The target is the bacterial ribosomal silencing factor RsfS.

Target sequence: MDRGQEKAISAAQAAARKKALDVTVLDVKGIFPAADYFVICSGRNANHLAAIAREVEDEIRKSRDGYFKREGIPESGWVLLDCGDVVVHIFSQEARAFYDLESLWGDSRVIFQSF

Starting minibinder sequence: SLEEKARRIRKKYGVSEEEMEKVLDRFLEIIEKYEDEEALKKMRKVAIESGVDPDDLMWVMKYLAKKKGVSSFKTNIILILLYKIHKMLERENQ

Computed backbone of the complex, before any changes:
Amino acid sequence: MDRGQEKAISAAQAAARKKALDVTVLDVKGIFPAADYFVICSGRNANHLAAIAREVEDEIRKSRDGYFKREGIPESGWVLLDCGDVVVHIFSQEARAFYDLESLWGDSRVIFQSF
Amino acid sequence: SLEEKARRIRKKYGVSEEEMEKVLDRFLEIIEKYEDEEALKKMRKVAIESGVDPDDLMWVMKYLAKKKGVSSFKTNIILILLYKIHKMLERENQ
Repeated sequence: MDRGQEKAISAAQAAARKKALDVTVLDVKGIFPAADYFVICSGRNANHLAAIAREVEDEIRKSRDGYFKREGIPESGWVLLDCGDVVVHIFSQEARAFYDLESLWGDSRVIFQSF
Repeated sequence: SLEEKARRIRKKYGVSEEEMEKVLDRFLEIIEKYEDEEALKKMRKVAIESGVDPDDLMWVMKYLAKKKGVSSFKTNIILILLYKIHKMLERENQ
């Protein structure tokens, strides 16, 4: 397991601890220009999105190369954490349904999934 | 190597960096003005007009977005929508 994969799974586990919905990690290495891994999850409302974001950020800070930049805002329904080779997408349920990132690359790219 | 890949793609399609910068500007205008399905529809139109397959266009757009200092948020929106367009066009060609 490479460092990017370890970071992505750790971020996903942090999101799951905060009760994020449908936490999924996708391996997009070589097919998506902006990242090697996506961590995708959703929350029930803006406050929940904010809480998930803080928990994931705290987890990323523990890693040796704990760089991240938060963009988007919980009230918009999309918070993005750019962690370099890992990008974390924290969606409202509505935004998640529209973007439907998981279906774009198929199940073979899923390396972590919560329920 | 992102710059090198973007250059090879531009040569493959016979397009200039300036032409691709205009495409990026159009995408940025679209995602600022429109959301969801409407943004997807308008971006699909621009992508087709560009003459560059959306899959290849993603790499050129990433390079230019980095060069111009476009935020990760806007860059990811554009790239995700281009990938969705790519998948839609793949299905239509079957």

All structures and binding outcomes here are predictions from modeled complexes of target and binder, not measurements.

Does K62Y, in the binder's fourth helix, help or harm binding?

Result: It is predicted to help. Tyr62 rests against target loop residues Pro33 and Ala34, just as Lys62 does. The partners are unchanged, so a likely reason is that a flat ring covers this small nonpolar patch better than a flexible, charged chain. The mutant becomes the best design so far.

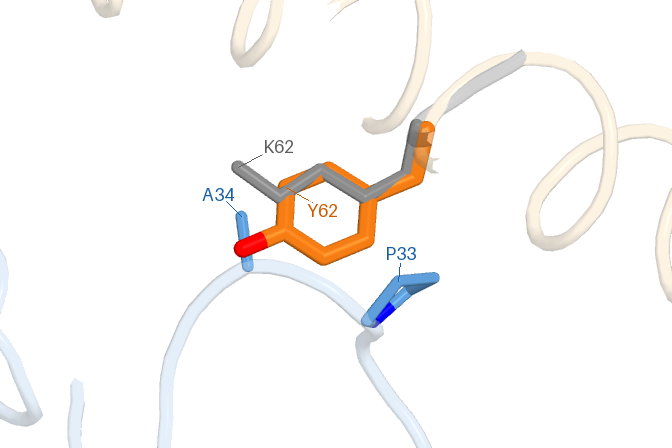
K62Y beside target Pro33 and Ala34, with the old side chain in gray, the new one in orange and target residues in blue. Dashes in these pictures mark polar contacts in a single prediction; a bond that most other predictions lack is treated as absent in the text.

Does binding drop when the best design so far takes D36I, in a loop, and S72H, in the fifth helix?

Result: Yes, predicted binding drops sharply. Ile36 keeps the aspartate's contact with target Phe98 and adds Tyr99, while His72 hydrogen-bonds to target Asp82 as the serine does. Binder Trp59 loses target Gly30, but these contacts hardly explain so large a fall. Neither substitution is kept.

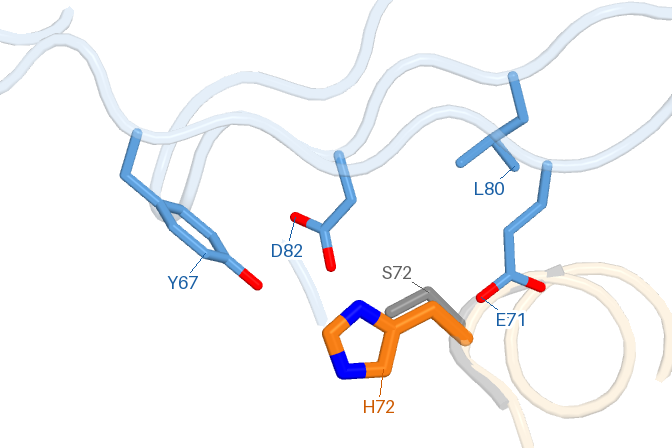
S72H with target Tyr67, Glu71, Leu80 and Asp82.

Do W59Q, in the fourth helix, and Y83Q and N93K, in the fifth, compromise binding?

Result: They don't; they strengthen it in the model. Gln59 holds on to target Pro33 but not Gly30, and position 93 has no lasting target contact before or after. Gln83 still lies against target Leu104 and Trp105, exchanging the tyrosine's Ile31 contact and Trp105 hydrogen bond for a hydrogen bond to the Leu104 backbone. That bond may contribute, though this mutant cannot separate the substitutions. All three are carried forward.

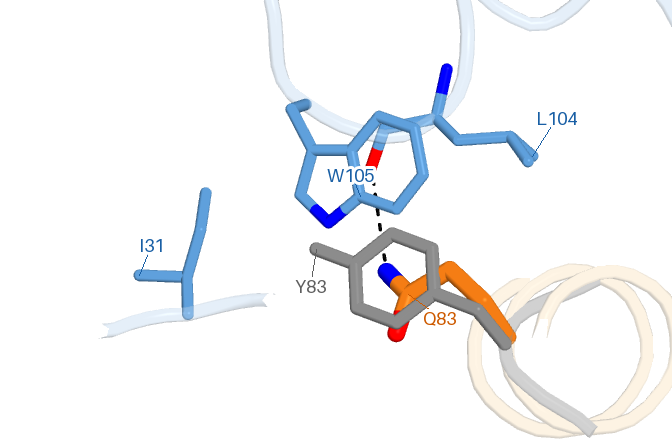
Y83Q with target Ile31, Leu104 and Trp105.

Do Y62K, Q83Y and K93N together help or harm?

Result: They harm predicted binding greatly. Lys62 meets the same target residues as Tyr62, and Asn93 stays off the interface. Tyr83 hydrogen-bonds to both target Trp105 and the Leu104 backbone, so that backbone bond alone does not ensure a good outcome. Elsewhere, binder Glu37 loses target Phe98, and binder Asn76 loses target Phe32. Tyr62, Gln83 and Lys93 appear valuable as a set, and they stay.

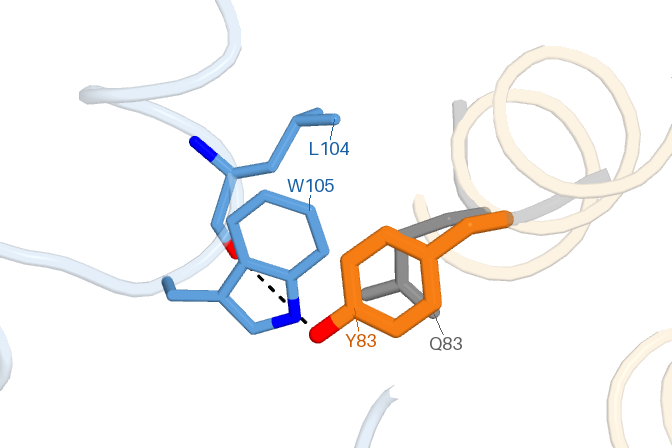
Q83Y with target Leu104 and Trp105.

Does binding drop with Q59W alone?

Result: No, it is predicted to hold steady. Trp59 adds target Gly30 to the Pro33 contact, while binder Asn76 loses target Phe32. This suggests that the earlier triple mutant owes its gain to position 83, position 93 or both. The best design so far keeps Gln59.

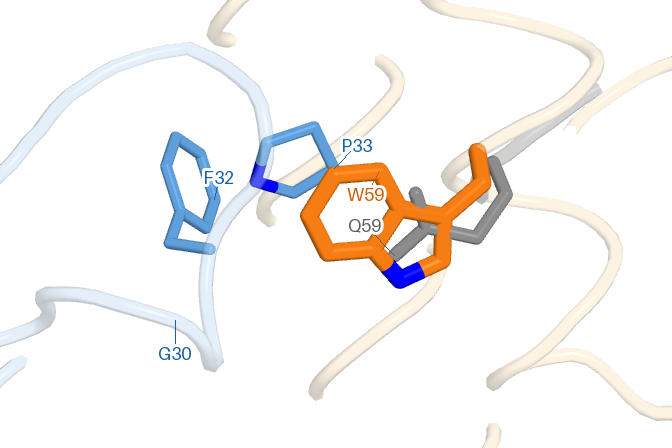
Q59W with target Gly30, Phe32 and Pro33.

Do I80W and Q83I, both in the fifth helix, compromise binding?

Result: Yes, modeled binding is severely compromised. Ile80 sits among target Phe32, Trp78 and Leu101, and Trp80 reaches target Phe38 and His89 as well. Ile83 adds target Phe32, but its side chain cannot hydrogen-bond to the Leu104 backbone, and binder Lys84 loses its bond to the backbone of target Tyr99. The bulky ring may displace the helix, or the loss of glutamine may be the greater cost. Both substitutions are discarded.

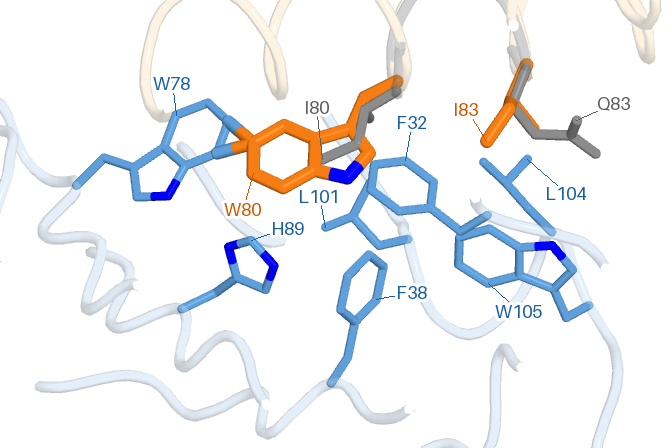
I80W and Q83I with target Phe32, Phe38, Trp78, His89, Leu101, Leu104 and Trp105.

Does pairing E37F, in the third helix, with Q83K help or harm?

Result: It harms, by prediction. Phe37 only grazes target Phe98, against which Glu37 packs. Lys83 stays beside target Leu104 and Trp105 without the glutamine's backbone hydrogen bond. Binder Ile80 trades target Phe32 for Trp105, and binder Lys84 gains packing against target Phe98. The new contacts apparently do not make up for those lost, and the mutant is set aside.

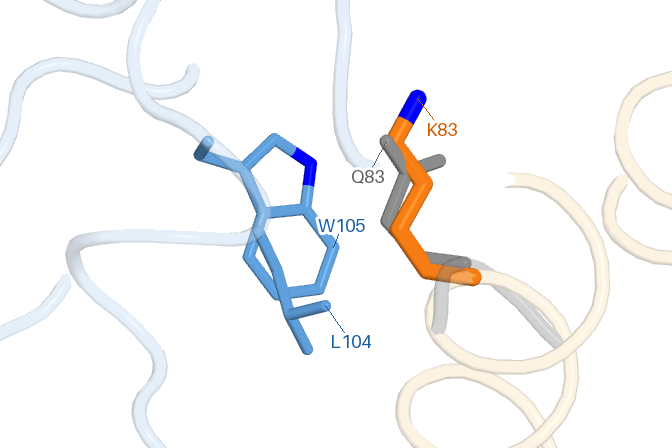
Q83K with target Leu104 and Trp105.

Does binding fall with F73L, near the start of the fifth helix?

Result: No, computed binding is about level. Leu73 preserves the backbone hydrogen bond to target Glu71 and the packing against target Glu71, Trp78 and Leu80. It gives up target Gly72, while binder Lys84 settles against target Tyr99. A smaller hydrophobic side chain seems sufficient on these target strands, but the best design so far is unchanged.

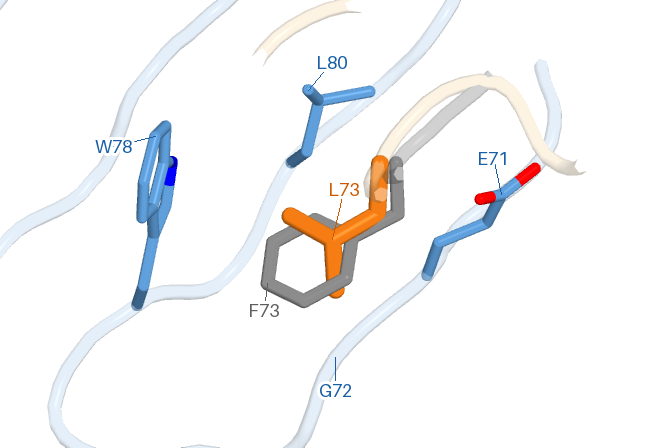
F73L with target Glu71, Gly72, Trp78 and Leu80.

Is binding compromised when F73L is combined with I77A, one helical turn along?

Result: No, it is predicted to strengthen. Leu73 makes the same contacts as in the previous mutant, and Ala77 touches target Trp78 as the isoleucine does. Binder Asn76 gains target His89 and binder Leu81 gains target Phe98, although binder Ser71 loses its hydrogen bond to target Glu71.

Since F73L alone changes little, the gain points to I77A, at least alongside Leu73. A methyl group may let the helix sit more snugly against the large ring of target Trp78. Both substitutions join the best design so far.

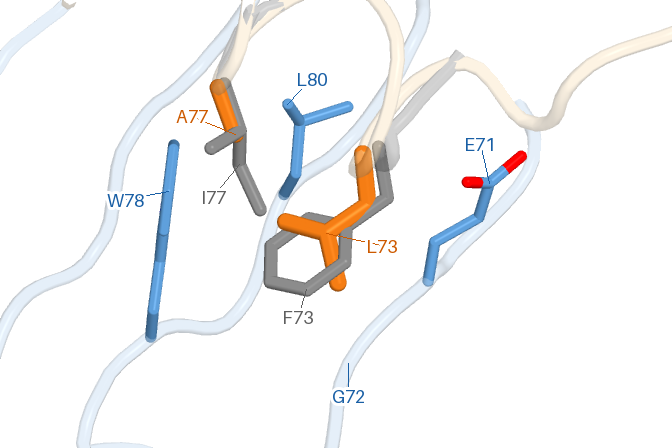
F73L and I77A with target Glu71, Gly72, Trp78 and Leu80.

Do M88Q and K93N, toward the end of the fifth helix, help or harm?

Result: Neither, really, in the prediction. Neither position has a lasting contact with the target, before or after. Lys93 thus looks dispensable, which makes Y83Q the likeliest source of the gain from W59Q, Y83Q and N93K, though the evidence is indirect. Met88 and Lys93 stay.

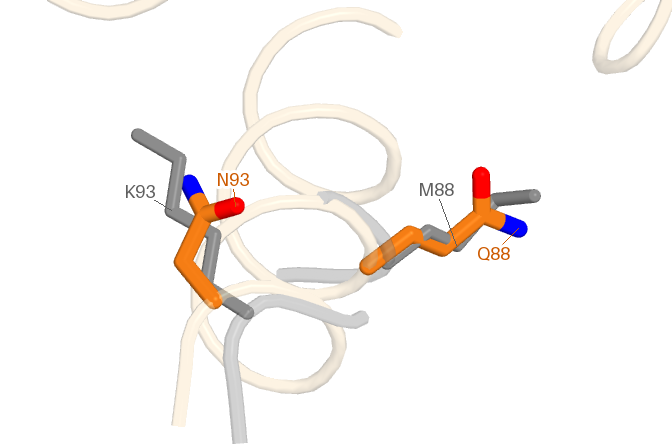
M88Q and K93N, with no target residue near enough to be drawn.

Does binding drop with Q59W now that the binder carries Leu73 and Ala77?

Result: No, it holds steady in the model. Trp59 covers target Phe32 as well as Pro33, but binder Met58 and Asn76 both lose that phenylalanine, and binder Gln83 loses its bond to the backbone of target Leu104. Gains and losses may cancel, and that bond appears not to be essential. Gln59 is retained.

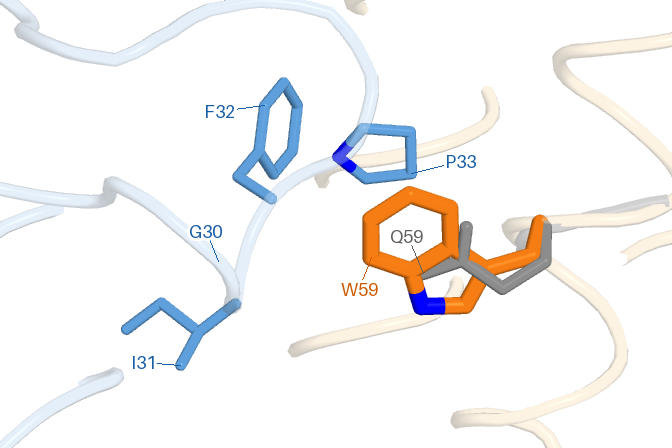
Q59W with target Gly30, Ile31, Phe32 and Pro33.

Does Q59W compromise binding when joined by S71P, in the loop before the fifth helix?

Result: No, predicted binding is intact, at about the same level. Trp59 spreads along the target loop from Gly30 to Pro33, while binder Asn76 again loses target Phe32 and binder Gln83 its hydrogen bond. Ser71 now only brushes target Glu71, and proline does likewise, so there is probably little to lose there. Neither substitution is adopted.

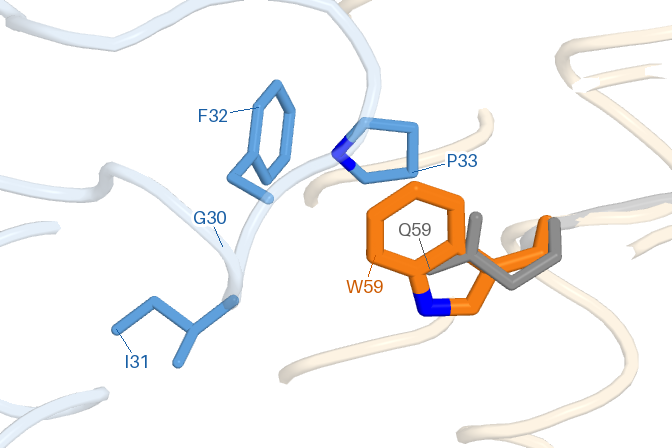
Q59W beside the target loop residues Gly30, Ile31, Phe32 and Pro33.

Do Y62W, S72A and I80K help or harm?

Result: They do great harm to predicted binding. The model finds no reliable placement for this binder, so only the old contacts offer clues. Lys80 would bring a charge among target Phe32, Trp78 and Leu101, where burying it should be costly. Ala72 lacks a hydroxyl to offer target Asp82, and Trp62 puts a larger ring where tyrosine meets target Pro33 and Ala34. Any of these could contribute, and none is kept.

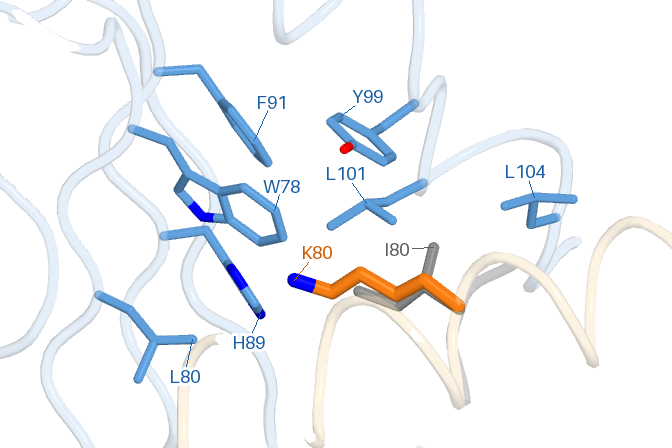
I80K with target Trp78, Leu80, His89, Phe91, Tyr99, Leu101 and Leu104.

Does binding drop with S72R, N76E and L79M, all in the fifth helix?

Result: Yes, computed binding drops steeply. Arg72 replaces the serine's hydrogen bond to target Asp82 with a salt bridge. Glu76 keeps the asparagine's contacts with target Phe32, Leu80 and His89 and adds Trp78. Met79 retains target Phe32 but loses Pro33, while binder Ile80 gains target Tyr99. A carboxylate in largely nonpolar surroundings, crowding at position 72 and poorer cover of the target loop are all plausible costs. The salt bridge does not rescue the mutant, which is dropped.

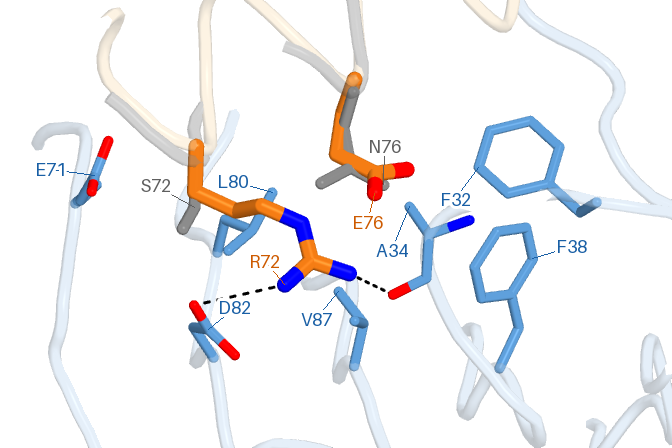
N76E and S72R with target Phe32, Ala34, Phe38, Glu71, Leu80, Asp82 and Val87.

Does M58S, in the fourth helix, help or harm when made with Q59W and S71P?

Result: Neither, as far as the prediction goes. Met58 lies against target Phe32 and Pro33, whereas Ser58 scarcely reaches the proline. Trp59 touches target Pro33, Pro71 only skims target Glu71, and binder Gln83 loses its bond to the backbone of target Leu104. The methionine seems expendable, at least with tryptophan next to it. The best design so far stands.

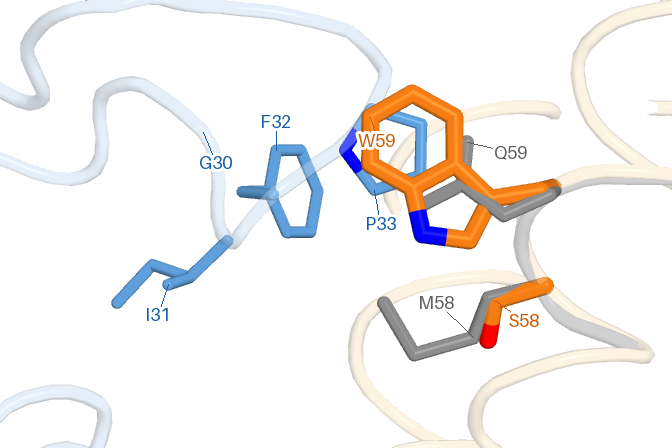
M58S and Q59W with target Gly30, Ile31, Phe32 and Pro33.

Do E37W and Y62F help or harm the binder's hold on the target?

Result: Neither, really; modeled binding is about the same. Trp37 meets target Phe98 as the glutamate does, and Phe62 takes over the tyrosine's contacts with target Pro33 and Ala34. This fits the idea that the ring at position 62 matters more than its hydroxyl. Glu37 and Tyr62 remain.

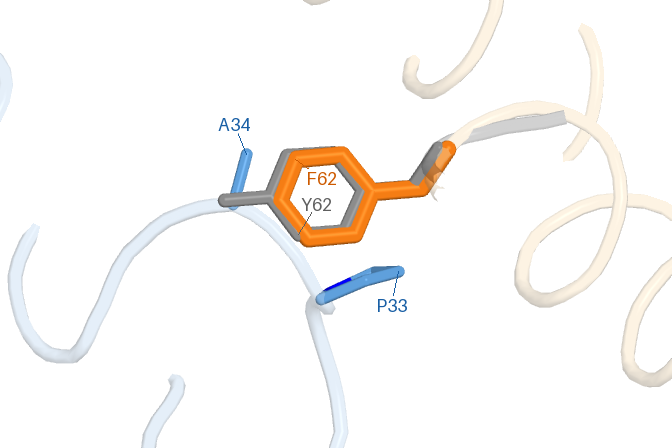
Y62F with target Pro33 and Ala34.

Does binding drop with E37L, S72N and Q83I?

Result: Yes, it is predicted to drop. Leu37 makes only glancing contact with target Phe98, while Asn72 preserves the hydrogen bonds to target Glu71 and Asp82. Ile83 adds target Phe32 but forfeits the bond to the backbone of target Leu104, which binder Lys87 now makes. Packing is also lost between binder Met58, Leu73 and Lys84 and target Phe32, Glu71 and Leu104, respectively. The fit may be looser overall, but no single substitution can be blamed, and none is carried forward.

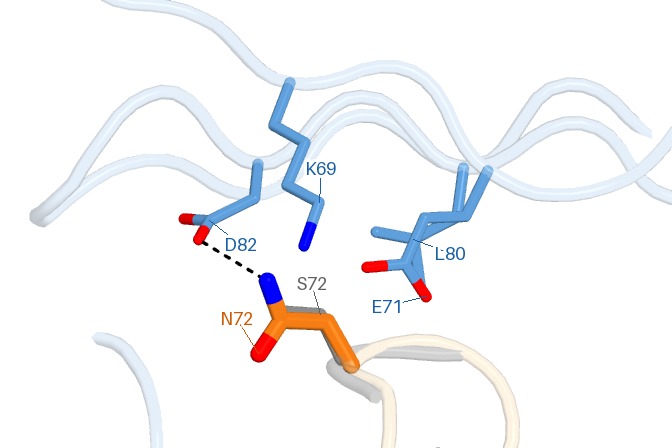
S72N with target Lys69, Glu71, Leu80 and Asp82.

Does K5R, in the first helix, compromise binding?

Result: No, predicted binding is essentially unchanged. Neither lysine nor arginine engages the target steadily here, and a swap that conserves charge away from the interface would be expected to matter little. Lys5 stays.

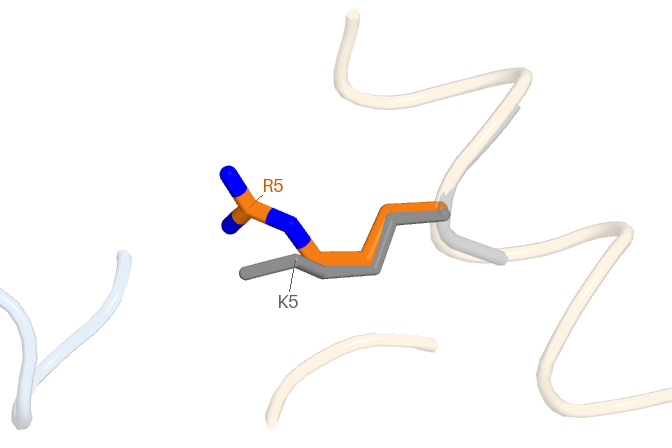
K5R, with no target residue close enough to be shown.

The best design overall is the mutant that introduces F73L and I77A. It carries W59Q, K62Y, F73L, I77A, Y83Q and N93K, has a confidently modeled interface, and is predicted to bind far better than the starting design.

Final sequence: SLEEKARRIRKKYGVSEEEMEKVLDRFLEIIEKYEDEEALKKMRKVAIESGVDPDDLMQVMYYLAKKKGVSSLKTNAILILLQKIHKMLEREKQ

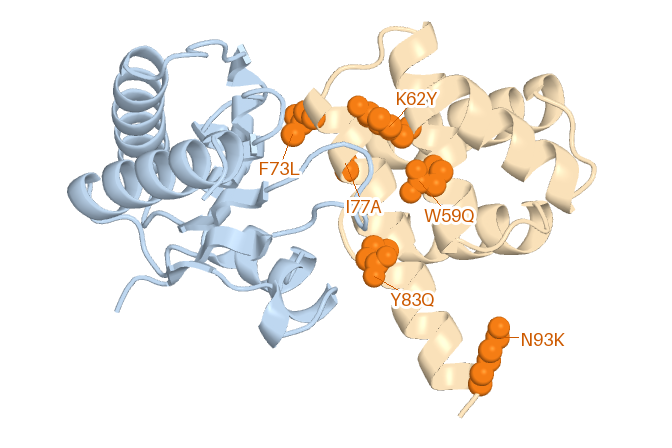
The whole final complex, with the target in pale blue, the binder in pale orange and side chains that differ from the start as orange spheres.

Against RsfS, the predictions favor a binder whose fifth helix carries most of the interface with hydrophobic side chains of modest size. Binder Leu73 lies on target Trp78 and Leu80, where phenylalanine also serves, and alongside it alanine is preferred to isoleucine at position 77. Binder Leu79 covers target Phe32 and Pro33, binder Ile80 sits among target Phe32, Trp78 and Leu101, and binder Leu81 meets target Phe98 and Tyr99.

Polar residues complete that face. Binder Ser72 hydrogen-bonds to target Glu71 and Asp82, the binder's neutral Asn76 fits beside target Phe32 and His89, and binder Gln83 and Lys84 bond to the target's backbone. On the fourth helix, the predictions favor tyrosine or phenylalanine at position 62, over target Pro33 and Ala34. Binder positions 5, 58, 59, 71, 88 and 93 appear tolerant of the changes tried.

What to avoid is less certain, because it comes from combined substitutions. The predictions disfavor mutants that put tryptophan or lysine at binder position 80, replace Ser72, bring glutamate to position 76, or exchange Gln83 for isoleucine, lysine or tyrosine. Several of these add contacts and still fare worse, which suggests that this target rewards side chains that fit over side chains that merely touch more of it.